Design review of a minibinder for an Escherichia coli SAVED domain-containing protein

Target sequence: MPSNNEGVIGLAISFTMEILERDLPTEFVGHTLHVQLNTGFRFDNLPEEEEQEKIVKKLSYIIAELKKQADEVHLFISAQASVIVRLGSLYQEGLHGAINVWHWNSIANCYEWYLKITSKDLY

Starting binder: QSFYDAEARAQGRYVFDLRQDAHEILAEIERELAEVEARLRRRPTPADRRLRRALRAARRLLRRIIRVMERVGLDDDDGSSDVLRIYIQVRQ

The predicted pose of the binder on its target:
């Protein structure tokens, strides 16, 4: 993992539960952009398909634009499965590059590891 | 309006209006940083050192993403900016 945070940027997506700065790996504290909905944190956020589609497309656009400004984009996601699946369906290696997606370990209460995702590295 | 902004700032957040607030937020961070640095010159405290560090990190992050926020806001003809909130958390 890089010891210098100048080349990385975090994106924390808090739709169902809030991702706090203290929950992030140390190297991402102060280097993470946070996104939430104006409805707060709800397990049934974005209940209508058209609204969810619009928001997910905006998230995809934000990720692509962040990738232009950083060597690595790291995602921390607390959202319903439909949001995550839709977001993944919009992945384009030419737009998003390699995306690093972190896993929350609820037993350890930390983001423990991440997987680098490319179109070919998904196995 | 300013009431919601004051509450967010009390929680240590700089919230962006996706349309055009990034430059105003950067200016606000710069003003607050100048105030903290002036206080530290007069009397160093651990709390002000932590705040300075957090504000410098927030400024650096905002400078890296200001064009992203402008582009995302300018392309918002689908109304998503009324639903999404984007923010930087400054530790206190």
């Amino acid at each position: 993992m890089p010891s210098n945070n100048e080349g990385v940027i975090g994106l924390a997506i808090s739709f169902t539960m809030e991702i706090l700065e203290r929950d992030l790996p140390t190297e991402f504290v102060g280097h993470t952009l946070h996104v939430q909905l104006n409805t707060g944190f709800r397990f049934d956020n974005l209940p209508e398909e058209e609204e969810q589609e619009k928001i997910v497309k905006k998230l995809s656009y934000i990720i692509a634009e962040l990738k232009k400004q950083a060597d690595e984009v790291h995602l921390f996601i607390s959202a319903q499965a439909s949001v995550i699946v839709r977001l993944g369906s919009l992945y384009q290696e030419g737009l998003h590059g390699a995306i690093n997606v972190w896993h929350w370990n609820s037993i350890a209460n930390c983001y423990e590891w991440y997987l680098k995702i490319t179109s070919k590295d998904l196995y | 309006q300013s009431f919601y902004d004051a509450e967010a700032r009390a929680q240590g957040r700089y919230v962006f209006d996706l349309r055009q607030d990034a430059h105003e937020i950067l200016a606000e961070i710069e003003r607050e940083l100048a105030e903290v640095e002036a206080r530290l010159r007069r009397r160093p405290t651990p709390a002000d050192r932590r705040l300075r560090r957090a504000l410098r990190a927030a400024r650096r992050l905002l400078r890296r993403i200001i064009r992203v926020m402008e582009r995302v806001g300018l392309d918002d003809d689908d109304g998503s900016s009324d639903v999404l909130r984007i923010y930087i958390q400054v530790r206190q």

All structures and effects on binding described here came from computation, not from experiment.

1. V68I, D75P and R85G together were predicted to impair binding severely relative to the starting binder, the first reference. I68, in helix 3, added target I62 to the valine's contacts with E65 and L66, but loop residue P75 left target Y61. In strand 2, G85 kept the backbone hydrogen bond to target Q36 while losing the arginine's packing against Q36 and N38. These losses may have outweighed the gain.

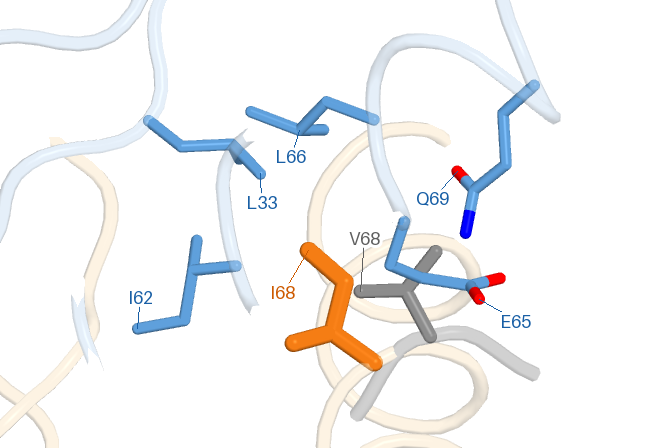
V68I near target I62, E65 and L66, with the old side chain gray, the new one orange and target residues blue. Here and below, any dashes link polar atoms that lie close in one sampled model; the text follows the consensus of the predictions, so the two can differ.

2. The mutant with D75R, L84F and Y87D was expected to be a weaker binder. F84, in strand 2, exchanged target F15 for V35 and L37 while staying against I55 and K58. R75 lost target Y61, and D87 gave up packing against target Q36 and brought a negative charge near E18. No single replacement could be blamed.

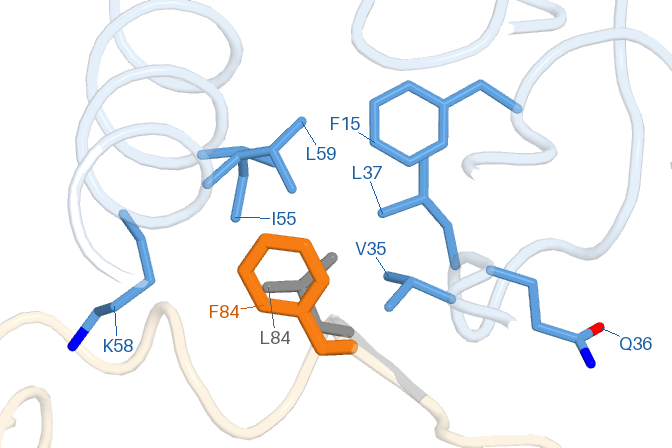
L84F among target F15, V35, L37, I55 and K58.

3. Q11E, I86F and Y87E were predicted to strengthen binding. In strand 2, I86 had touched only target L33, whereas F86 also reached V35 and I62, plausibly filling a hydrophobic space between the target's strand and helix. E87 kept the backbone pairing with target H34 and replaced the tyrosine's packing with a hydrogen bond to Q36, although it lay near the acidic E18. Position 11, in helix 1, stayed off the interface. All three replacements were carried forward as the new reference.

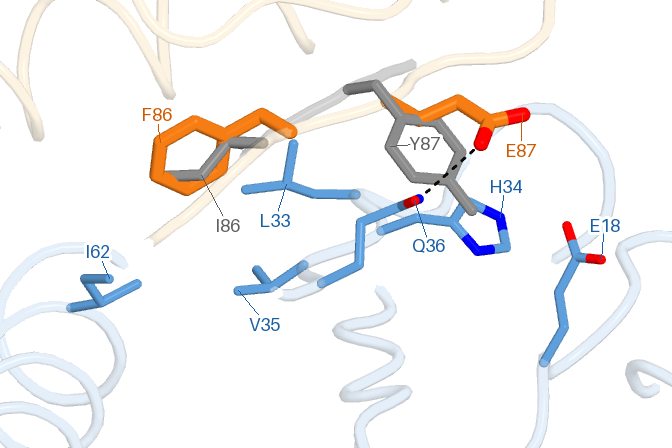
Y87E and I86F beside target E18, L33, H34, V35, Q36 and I62.

4. D82L alone was computed to be highly unfavorable. The loop aspartate had only grazed target N38, but the leucine settled against F15, V35, I55 and K58, and the pose shifted. Binder S81 took over the backbone bond to target N38 from V83, and binder L61 lost target I9 and T32. The leucine probably competed for the patch that binder L84 had used, pulling the chain out of place.

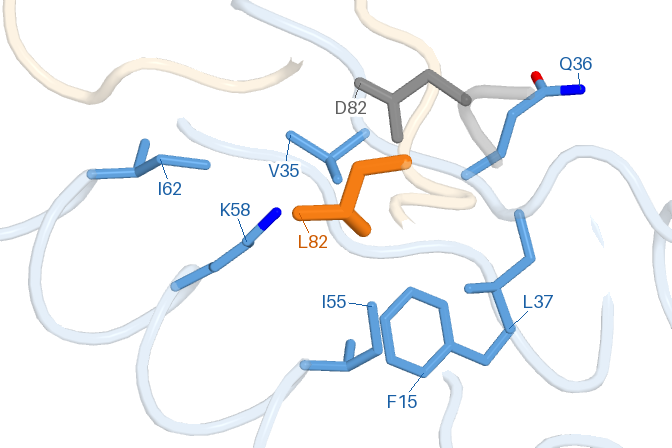
D82L near target F15, V35, I55 and K58, with the old binder laid onto the new pose.

5. R85H was predicted to weaken binding. Histidine retained both the backbone bond to target Q36 and the packing against Q36 and N38, so the contacts did not explain the decline. The longer, more flexible arginine may simply have covered these polar side chains better.

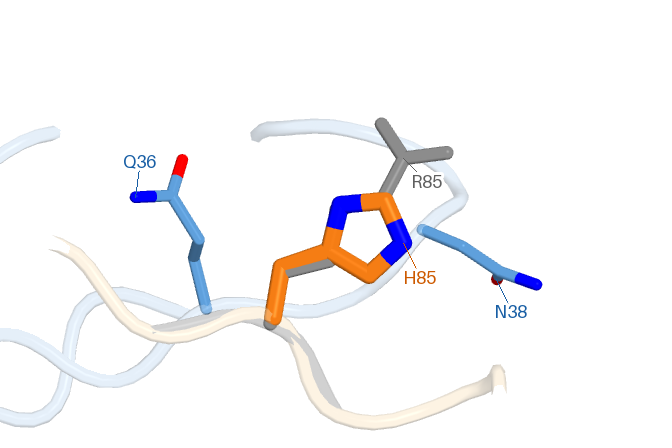
R85H beside target Q36 and N38.

6. Combining V68A, L84R and F86R was predicted to be strongly deleterious, and the mutant could not be placed reliably on the target. In the reference, V68 had rested on target I62, E65 and L66, L84 on I55 and K58, and F86 on L33, V35 and I62. Shrinking one of these side chains and charging the others probably dismantled the hydrophobic center of the interface.

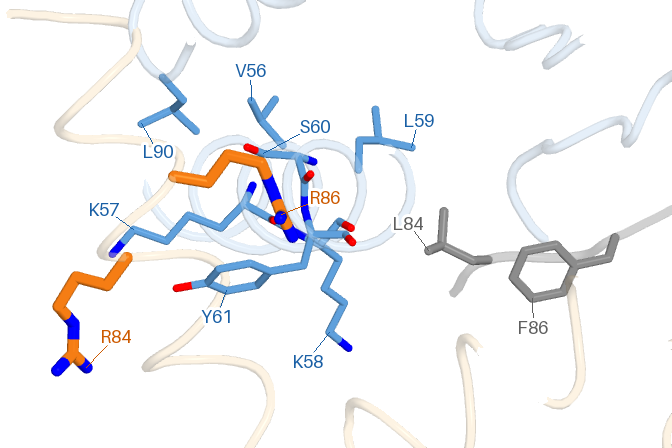
F86R and L84R near target K58, L59 and Y61, with the mutant laid onto the earlier design's pose.

7. With L61Q, I65A and F86I, the design was expected to be a much weaker binder. In helix 3, Q61 kept target H31 but lost the leucine's contacts with I9 and T32, while A65 still touched target L33. I86 merely brushed target H34 and V35. Reduced nonpolar coverage from both helix and strand was the likely cause, though the share of each was unknown.

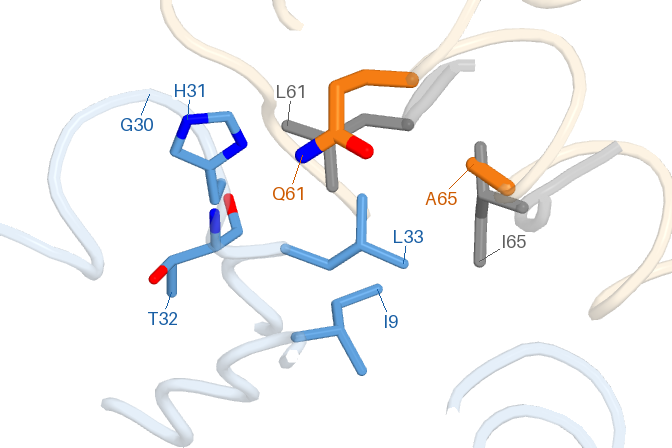
L61Q and I65A near target I9, H31, T32 and L33.

8. R85A was predicted to impair binding greatly. The backbone bond to target Q36 survived, but alanine no longer lay across Q36 and N38. Farther away, binder L61 lost target I9 and T32. Together with mutant 5, this suggested that strand pairing was not enough here and that the arginine side chain itself contributed.

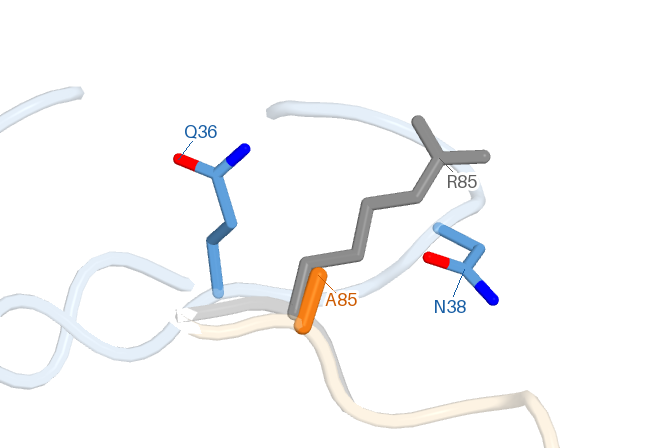
R85A beside target Q36 and N38.

9. F86L was computed to be very unfavorable. Leucine still met L33 and V35 on the target strand but fell short of I62 on the helix, with no contact changes elsewhere. This isolated the value of phenylalanine, whose larger ring apparently bridged the two elements as neither leucine nor isoleucine had.

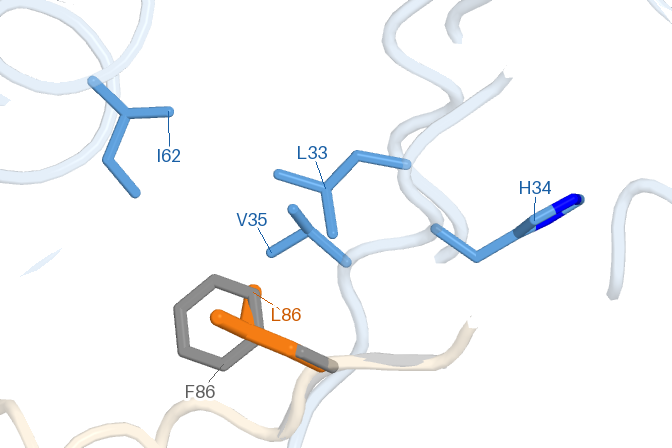
F86L among target L33, H34, V35 and I62.

10. E87D was predicted to be deleterious. Aspartate kept the backbone bond to target H34, the hydrogen bond to Q36 and the proximity to E18, and it also lay against H34. These local contacts offered no explanation. The cost may have arisen elsewhere, since binder L61 lost target I9 and binder L74 lost K58 and I62, although other residues picked up those partners.

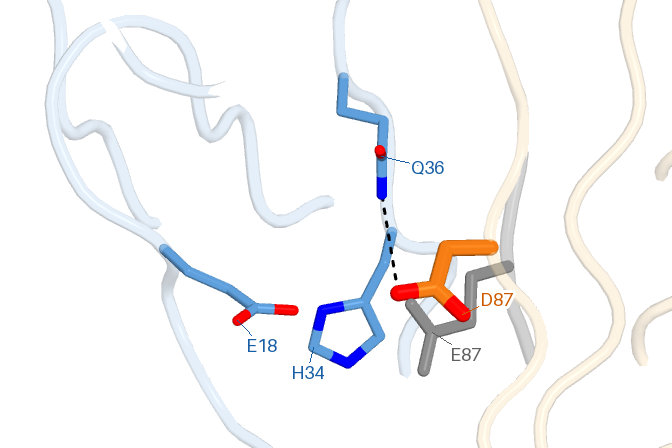
E87D beside target E18, H34 and Q36.

11. F16Y, E87F and Q89R were predicted to weaken binding sharply. F87 removed the negative charge near target E18 and lay against H34 and Q36, but gave up the hydrogen bond to Q36. R89, also in strand 2, touched target E21 as glutamine had, without forming a salt bridge. Position 16, in strand 1, had no lasting target contact either way. Charges that looked better suited to this acidic area thus did not rescue the combination.

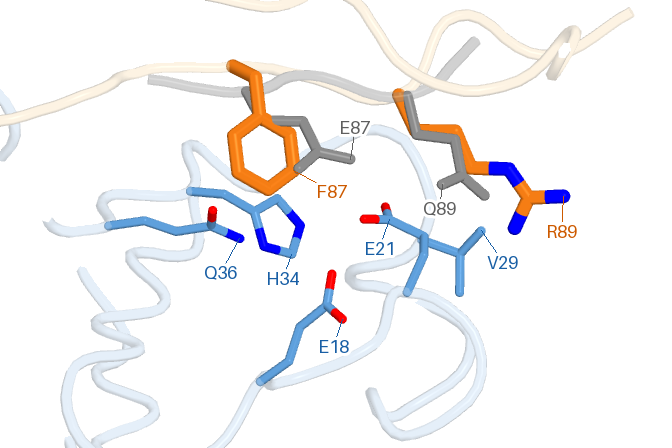
E87F and Q89R near target E18, E21, H34 and Q36.

12. The mutant carrying D82N, E87Y and Q89E was expected to be a weaker binder. N82 reached target L46 and I55, and Y87 formed hydrogen bonds to target E18 and H34 in place of the one to Q36. However, E89 put a negative charge beside target E21, and binder R85 lost target N38. Either could have offset the added contacts.

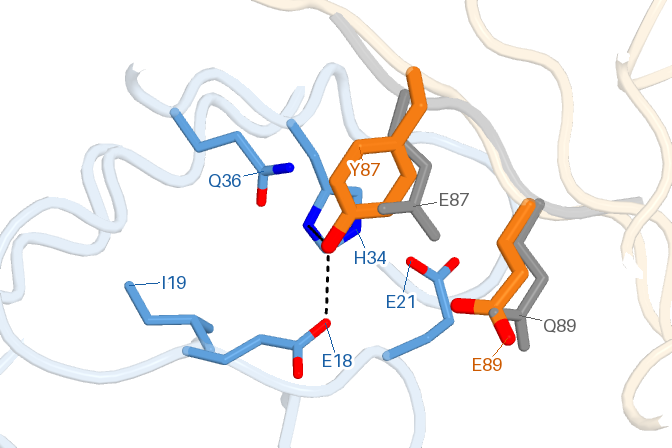
E87Y and Q89E near target E18, E21, H34 and Q36.

13. R13Q, R71Y and L74A were computed to be highly unfavorable, and no trustworthy model of the complex emerged. In the reference, R71 in helix 3 had formed a salt bridge with target E65, and loop residue L74 had covered target K58 and I62. R13, in strand 1, had only skimmed target E18. Losing both charge pairing and nonpolar contact along the target helix plausibly accounted for the result.

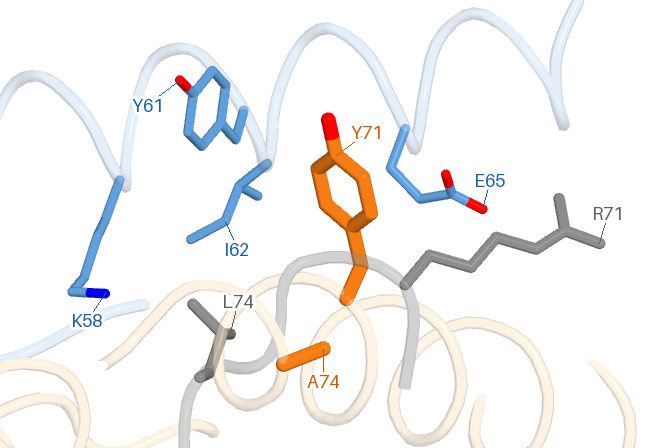
R71Y and L74A near target K58, Y61, I62 and E65.

14. A57Y, R67L and D78R were predicted to impair binding. In helix 3, Y57 leaned on target H31, which alanine had scarcely reached, but L67 lost most of the arginine's contact with target Q69. In the loop, D78 had been marginally in touch with target K54, and R78 found no stable partner. A positive charge may have been poorly suited to this lysine-rich part of the target.

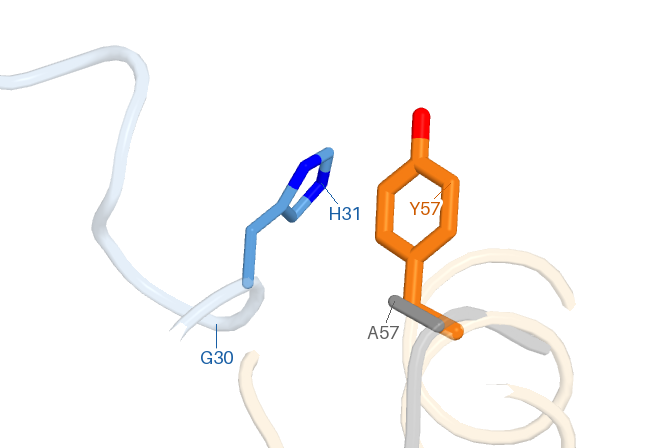
A57Y beside target G30 and H31.

15. A6V, R85F and E87Y together were predicted to be strongly deleterious. Both strand positions kept their backbone bonds, but F85 no longer rested against target Q36, and Y87 traded the hydrogen bond to Q36 for packing against H34 and Q36. Position 6, in helix 1, remained away from the target. The aromatic pair seemed a poorer match for this polar face than arginine and glutamate.

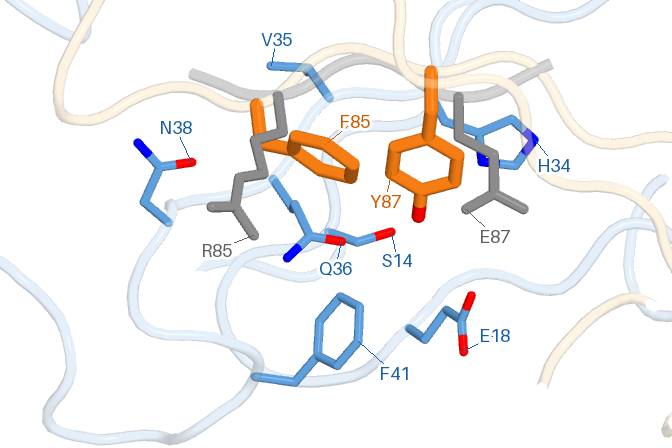
E87Y and R85F near target E18, H34, Q36 and N38.

16. E7A was predicted to improve binding. Neither glutamate nor alanine at this helix 1 position made lasting contact with the target, and the only gain was between binder R91 and target G30. The effect was presumably indirect, perhaps through alanine's preference for helices or the removal of a negative charge. E7A was carried forward into the reference.

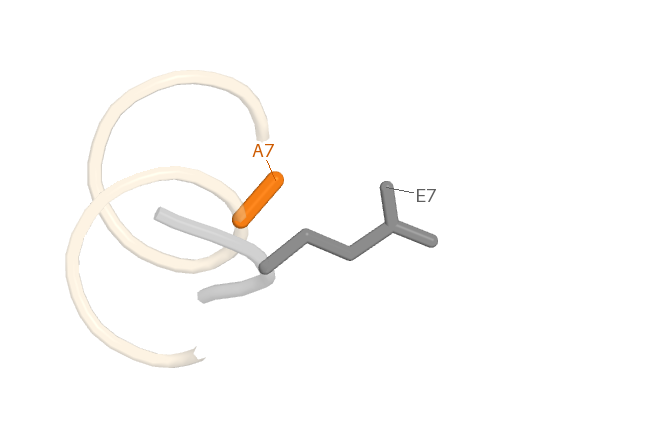
E7A, with no target residue close enough to be drawn.

17. A57Q was computed to be unfavorable. Alanine had only grazed target G30 and H31, whereas glutamine lay against H31 and formed a hydrogen bond to it. The added contacts did not account for the outcome, but as in mutant 14, a larger residue here accompanied weaker predicted binding.

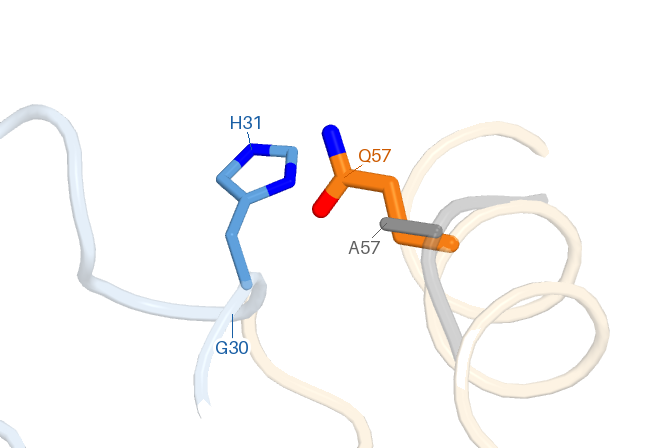
A57Q beside target G30 and H31.

18. D78L was predicted to weaken binding greatly. In the current reference, D78 formed a salt bridge with target K58. Leucine could not replace it and made no persistent target contact, and binder R91 also lost target G30. Along with mutant 14, this suggested that the loop benefited from a negative charge facing the target's lysines.

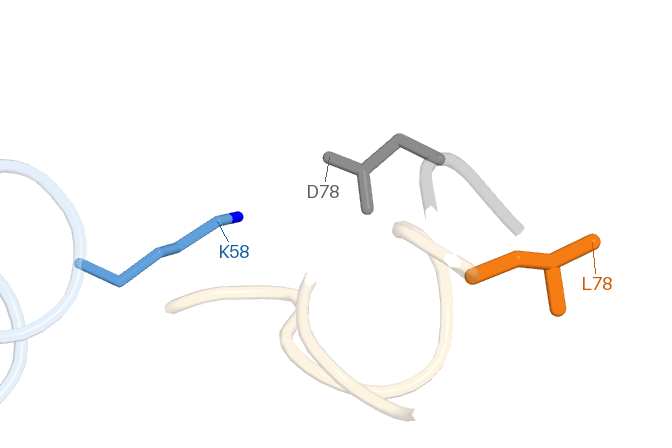
D78L near target K58.

The best design overall was mutant 16, which combined E7A, Q11E, I86F and Y87E and was expected to be a much stronger binder than the start, with a confidently modelled interface.

Final binder: QSFYDAAARAEGRYVFDLRQDAHEILAEIERELAEVEARLRRRPTPADRRLRRALRAARRLLRRIIRVMERVGLDDDDGSSDVLRFEIQVRQ

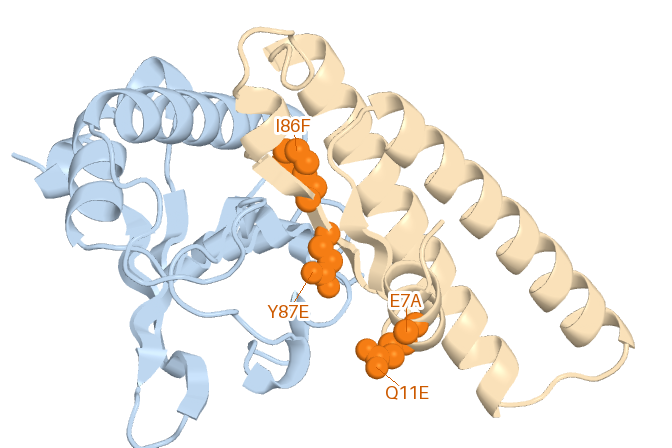
The final complex, with the target pale blue, the binder pale orange and side chains that differ from the start as orange spheres.

The predictions favored a binder that paired its backbone with target H34, Q36 and N38 and covered the adjacent hydrophobic surface. The clearest side-chain preferences were phenylalanine at binder position 86, spanning target L33, V35 and I62; arginine at 85, lying across Q36 and N38; and aspartate at 78, paired with K58. Glutamate at 87, hydrogen-bonded to target Q36, was preferred to aspartate and was tolerated near E18.

Supported only by contacts and combined replacements were nonpolar binder residues L61, I65, V68, L74 and L84, covering target I9, L33, I55, I62 and L66, and the salt bridge from binder R71 to target E65. The predictions argued against shrinking or charging the hydrophobic center, placing leucine at loop positions 78 or 82, and enlarging A57, even where a replacement added contacts.